Antibody recognition of an acidic surface on a DUF3006 protein

This site on a DUF3006 domain-containing protein from Bacillales poses a problem of mixed chemistry. Glutamates lie among lysines, leucines and exposed backbone, so a binder must cover nonpolar surface while finding partners for the polar groups it takes out of water. All structures and outcomes described here are computed predictions, and none is measured.

Target sequence: MIRTGKYTVESIENDQVKLLSKEDETIAELLPVESFSFEIKEGDIVSVESNGSESGFEITLLETETNEMKSKVGDLLEKLKNKK

Starting antibody Fv: VH: EVQLQESGPSLVKPSQTLSLTCSVTGDSITNQFWSWIRKFPGNKLEYMGYIDYYEETGYHPSLKSRISITRDTSKNQYYLQLNSVTTEDTATYYCASQNRYVWGAGTTVTVSS VL: DIVLTQSPATLSVTPGDSVSLSCRASQSVIFFLHWYQQKSHESPRLLIKYAKTLESGIPSRFSGSGSGTDFTLSINSVETEDFGMYFCQQDRSALWTFGGGTKLEIK

Predicted starting complex, target first:
């Protein structure tokens, strides 16, 4: 059973998605691409939640958080290029 | 394809800081997960740590007090700093793409007075 | 830490022999186990990922098997270019660990 929490998509290869826990760096999960109801991309931040059943979980894209993190990295890059 | 090349000093004195650079070509450094690994005399490999898509880092527990991994996206480079080195830090240092299992050529660093 | 124990430490064979190299994990890594070859003065080369998936460009005489804690790298009919060091590596954790290696040498 996959542990609930936030994950970063480390890699997508051969229709397998590797997830790394943001809370505990000792936890990695590998799920088939079919487990995602949205187009999953490397670097995405996702949430895994129990859906109330023993065997069920729901994976959602944390789109706002993903975009904020991408923006933060891009913002720093522009600042360094401009030197001011 | 992603290519990695380590650079830095081949000789460092005990108690100093070892600083290495990994230059990445073939992709943007922001598109992957990057790590440092070292190989000691006697062929023992040790994973040192990583820096992720968002500059978050994780370090081997034995190194946490003296290691720092950073990156510079404008130069497409990432870096290793290892403080307070001893002769036991003598090794070949590799940078690697963690999510693709691609390694650089390695650079040998000797710690000696 | 997840400890990987490789055996034997050294394996002496004649070209044409078939061999198996063992890697045992101190706790389950499921299938997060990879195999590398490293020859003198070279960086490690990935052979097998996720226990049994042959990396592109690696000869089919190499194969991997196992899951959980017990893994095997097999070389069918060893060739002279196969001599060198072999390492297993796990990434069930973001912080990798490596086995101590097996030296494959000519008898």

Antibody residues are marked HC (heavy chain) or LC (light chain), and unmarked residues belong to the target. Numbering runs sequentially along each chain. Each design is compared with its parent, the best design so far, and its mutations are kept only if it ranks higher.

(1) HC asparagine 31 to leucine is paired with LC arginine 92 to methionine. The asparagine grazes Glu42, and the arginine hydrogen-bonds to the Ala28 backbone. The design ranks lower. No reliable binding geometry emerges, so contacts cannot show which mutation is responsible.

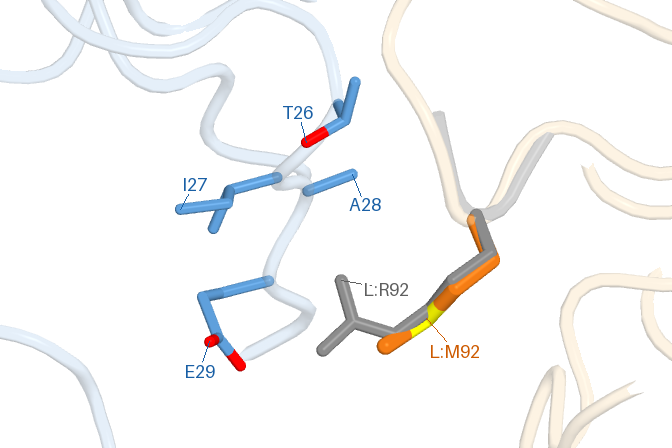
LC arginine 92 (gray) to methionine (orange), overlaid on the parent's pose, with target residues Thr26 to Glu29 in blue. The close-ups each come from a single predicted structure, whose polar contacts are dashed; a bond that most other predictions lack is treated as absent in the text.

(2) HC asparagine 99 to tyrosine alters a CDR-H3 residue that lies against Glu10 and Ser11 and hydrogen-bonds to the Glu10 backbone. It ranks below the parent. Tyrosine keeps the packing but loses the bond, and the salt bridge from HC Arg100 to Glu42 disappears amid other shifts. The larger ring may displace its neighbours.

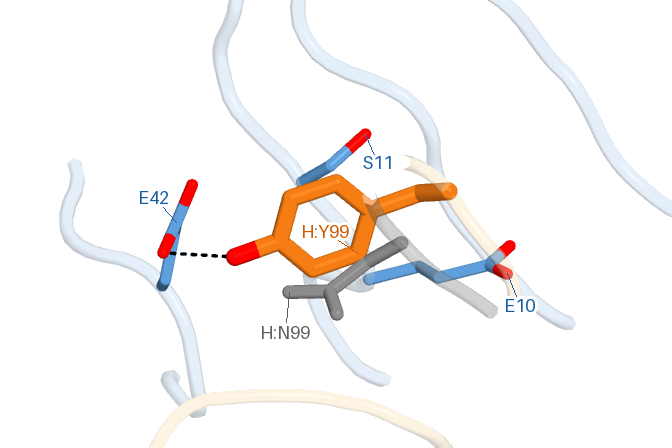
HC asparagine 99 to tyrosine, with Glu10, Ser11 and Glu42.

(3) HC glutamine 98 to glutamate replaces a CDR-H3 hydrogen-bond partner of Glu10. The result ranks far lower, and the complex cannot be modelled with confidence. Since the side chain hardly changes size, repulsion between carboxylates is the likely cause.

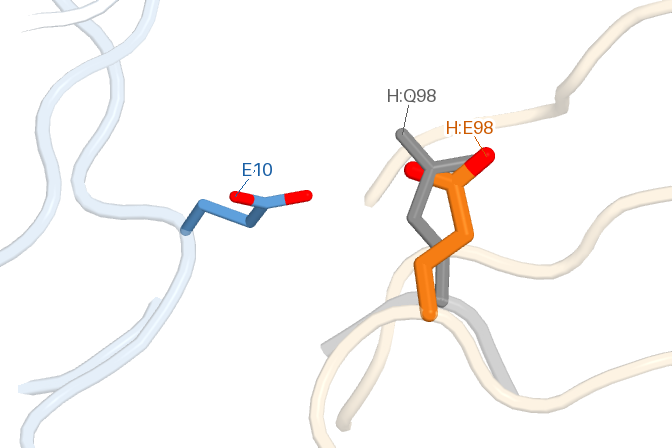
HC glutamine 98 to glutamate, overlaid on the parent's pose beside Glu10.

(4) LC phenylalanine 31 to valine shrinks a CDR-L1 side chain resting on Leu30. The ranking is essentially unchanged. Valine only brushes Leu30, which suggests that this contact contributes little.

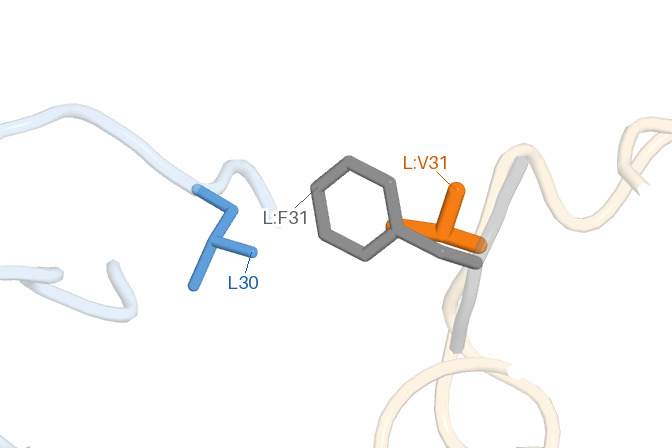
LC phenylalanine 31 to valine, with Leu30.

(5) HC phenylalanine 33 to serine accompanies HC glycine 58 to tyrosine. The CDR-H1 phenylalanine covers Glu10 and Leu20, while the CDR-H2 glycine scarcely reaches Glu25. Together the mutations rank lower. Serine hydrogen-bonds to Glu10 but leaves Leu20, and tyrosine settles against Glu25. Lost aromatic packing may outweigh these gains, although neither mutation is isolated.

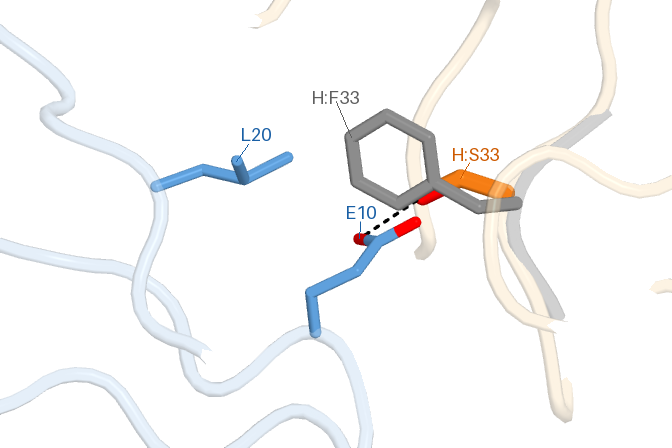
HC phenylalanine 33 to serine, with Glu10 and Leu20.

(6) LC alanine 94 to lysine lengthens a CDR-L3 residue that touches Leu20 and Glu25 and pairs with the Glu25 backbone. This design ranks lower. Lysine retains the backbone bond and the Leu20 contact, but its packing against Glu25 goes, as do the contacts of LC Ser93 and LC Leu95 with that residue. The space probably suits a small side chain.

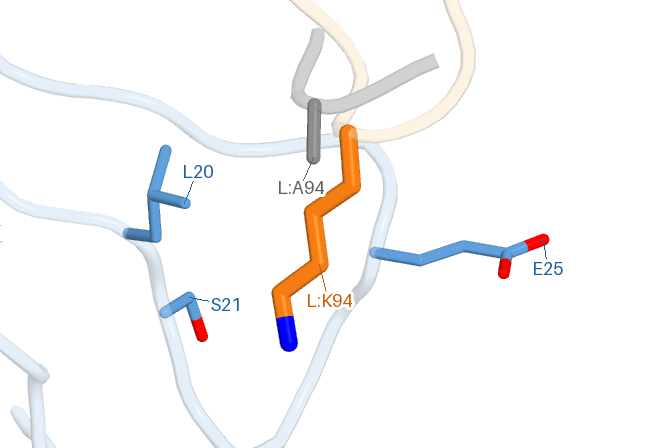
LC alanine 94 to lysine, with Leu20, Ser21 and Glu25.

(7) HC tyrosine 50 to lysine is combined with HC asparagine 99 to serine. The tyrosine skims Glu25, and the asparagine engages Glu10 and Ser11. The design ranks about level with the parent. Lysine lies against Leu20, and serine preserves the bond to the Glu10 backbone while packing less. Small gains and losses may cancel.

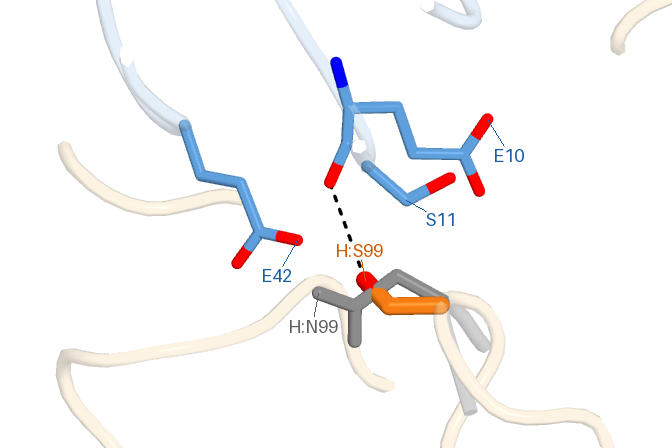
HC asparagine 99 to serine, with Glu10, Ser11 and Glu42.

(8) HC glutamine 98 to arginine comes with LC threonine 53 to isoleucine. The glutamine hydrogen-bonds to Glu10, whereas the CDR-L2 threonine has no persistent target contact. The pair ranks higher and becomes the parent. Arginine lies along Glu10 and forms a salt bridge with it, despite the nearby positive charge of Lys18, while isoleucine stays off the target. Charge pairing is a plausible reason that also fits the glutamate result in design 3, but the two mutations are not tested separately.

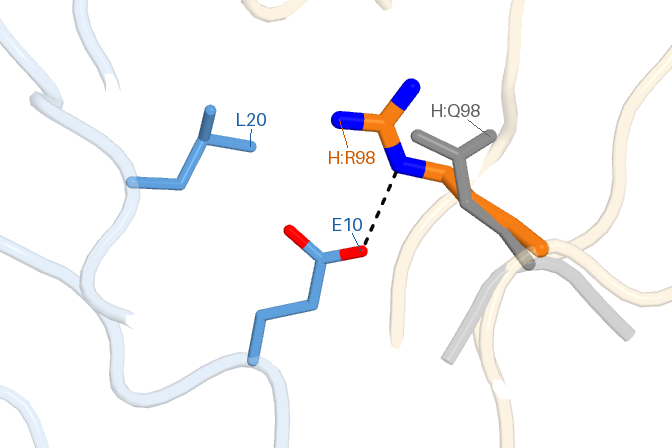
HC glutamine 98 to arginine, with Glu10 and Leu20.

(9) HC glutamate 55 to histidine is joined by LC alanine 94 to tryptophan. The glutamate has no stable partner, and the alanine sits against Leu20 and Glu25. The combination ranks far lower and yields no dependable pose. Crowding by tryptophan would agree with design 6, though the histidine may also contribute.

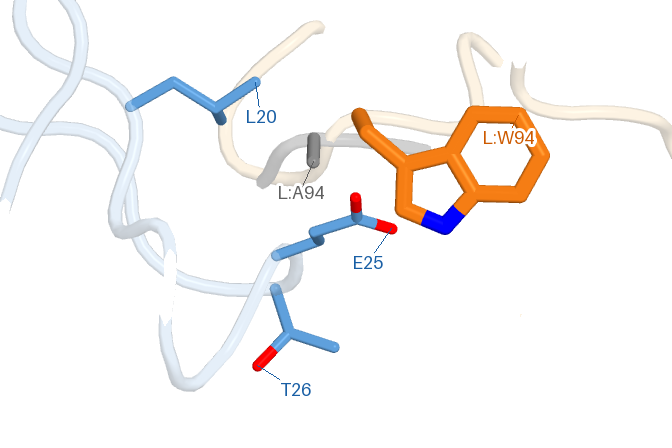
LC alanine 94 to tryptophan, with Leu20, Glu25 and Thr26.

(10) LC serine 93 to arginine changes a CDR-L3 residue in contact with Thr26. It ranks higher and is carried forward. The new arginine and LC Arg92 both rest on Ile27, LC Ala94 shifts its backbone pairing from Glu25 to Thr26, and HC Tyr101 gains a hydrogen bond to Lys18. The benefit appears to come from reseating the loop, since the new charge forms no salt bridge.

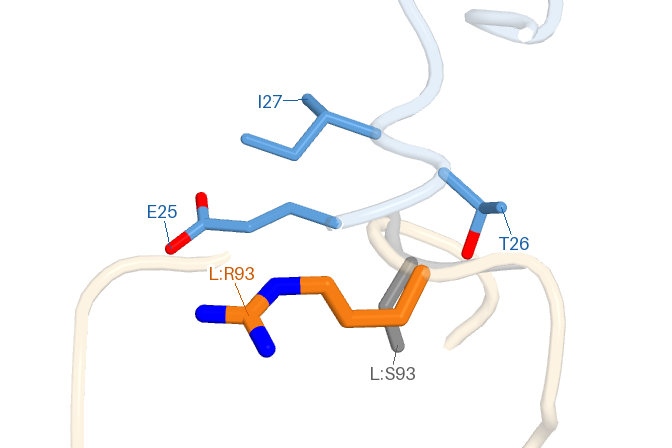
LC serine 93 to arginine, with Glu25, Thr26 and Ile27.

(11) LC isoleucine 30 to lysine replaces a CDR-L1 residue with no lasting target contact. Ranking higher, this design becomes the parent. Lysine forms a salt bridge with Glu29 and LC Ala94 gains another hydrogen bond to Thr26, while some packing at Ile27 and Leu30 lapses. The gain could reflect the bridge, but also the exchange of an unpartnered hydrophobic side chain for a polar one.

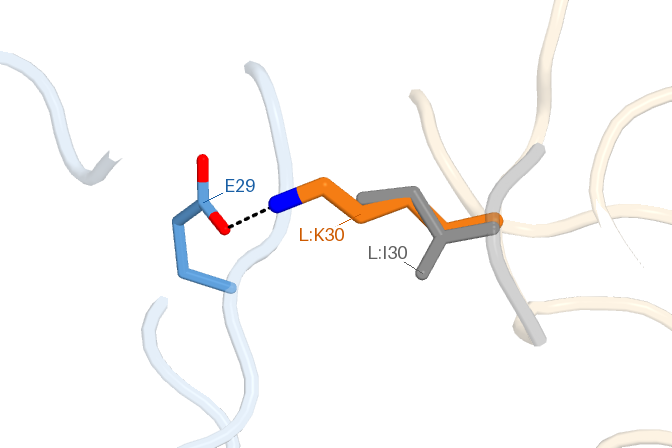
LC isoleucine 30 to lysine, with Glu29.

(12) LC aspartate 91 to lysine reverses a CDR-L3 charge that pairs with Lys18. The design ranks far below the parent. The new lysine bridges to Glu10 but also sits against Lys18. With HC Arg98 already close by, the accumulation of positive charge probably costs more than the new bridge returns.

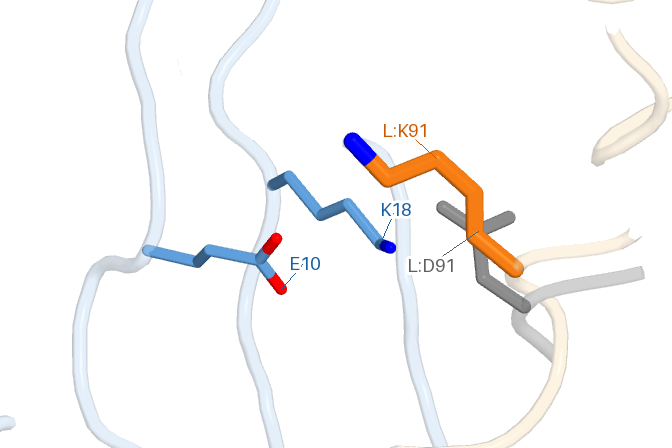
LC aspartate 91 to lysine, with Glu10 and Lys18.

(13) HC phenylalanine 33 to serine is now paired with LC phenylalanine 32 to tyrosine. The first ring covers Glu10 and Leu20, and the second spans Lys18, Ala28, Glu29 and Leu30. The outcome is a far lower rank. Serine touches and hydrogen-bonds to Glu10 alone, and tyrosine keeps only Leu30. Reduced packing at both positions is the likely cause, in unknown proportions.

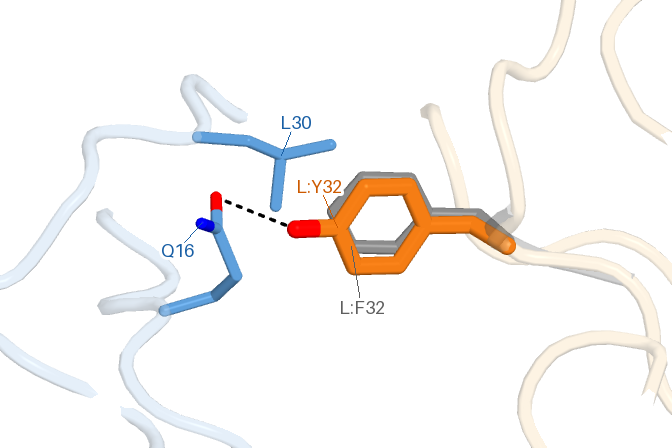
LC phenylalanine 32 to tyrosine, with the parent overlaid on the new pose beside Gln16 and Leu30.

(14) HC asparagine 99 to serine is made alone, where asparagine contacts Ser11 and bonds to the Glu10 backbone. The rank hardly moves. Serine lacks that bond here and merely grazes Ser11 and Glu13. The bond therefore seems dispensable, which points to bulk as the difficulty in design 2.

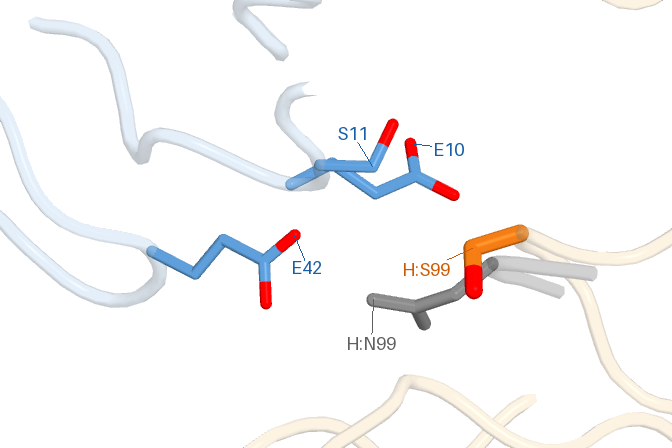
HC asparagine 99 to serine, shown with Glu10, Ser11 and Glu42.

(15) HC tyrosine 53 to aspartate replaces a CDR-H2 ring that lies across Glu10, Glu42 and Gly43 and hydrogen-bonds to the Glu10 backbone. It ranks far lower. Aspartate holds no consistent contact, and HC Tyr54 loses its packing against Gly43. A short acid presumably cannot fill the space and is repelled by the two glutamates.

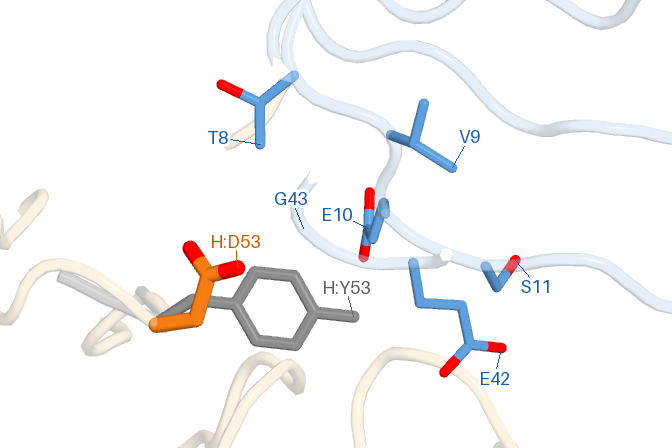
HC tyrosine 53 to aspartate, with Thr8 to Ser11, Glu42 and Gly43.

(16) LC lysine 30 to threonine exchanges the residue bridging to Glu29. The design ranks about the same, so lysine stays. Threonine makes no sustained target contact, so the bridge is unlikely to explain design 11. Replacing isoleucine with a polar residue may be what matters, although the contacts do not show why.

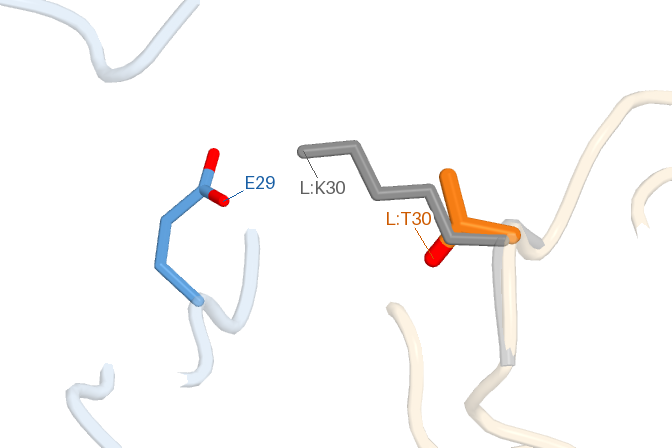
LC lysine 30 to threonine, with Glu29.

The best design overall is design 11, which carries HC Arg98, LC Lys30, LC Ile53 and LC Arg93. It ranks far higher than the starting antibody, and its interface is predicted with confidence.

Final sequence: VH: EVQLQESGPSLVKPSQTLSLTCSVTGDSITNQFWSWIRKFPGNKLEYMGYIDYYEETGYHPSLKSRISITRDTSKNQYYLQLNSVTTEDTATYYCASRNRYVWGAGTTVTVSS VL: DIVLTQSPATLSVTPGDSVSLSCRASQSVKFFLHWYQQKSHESPRLLIKYAKILESGIPSRFSGSGSGTDFTLSINSVETEDFGMYFCQQDRRALWTFGGGTKLEIK

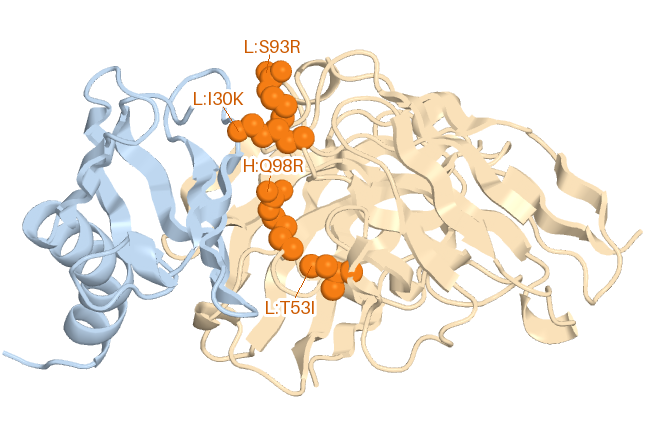
The final complex, with the target in pale blue, the antibody in pale orange and the mutated side chains as orange spheres.

The predictions favor a binder that matches charges locally, with an arginine at HC 98 facing Glu10 and an acid at LC 91 facing Lys18. Around these they favor aromatic packing: HC Tyr53 across Glu10, Glu42 and Gly43 and, on evidence from paired mutations only, HC Phe33 over Glu10 and Leu20 and LC Phe32 over Lys18 and Ala28 to Leu30. In CDR-L3 they favor an arginine at LC 93 against Ile27, flanked by backbone pairing from LC Arg92 and a small residue at LC 94. LC 30 appears to prefer a polar side chain, charged or not, while LC 31 and HC 99 tolerate smaller ones. The changes to avoid are acids at HC 53 or HC 98, a positive charge at LC 91, and bulk at LC 94 or HC 99.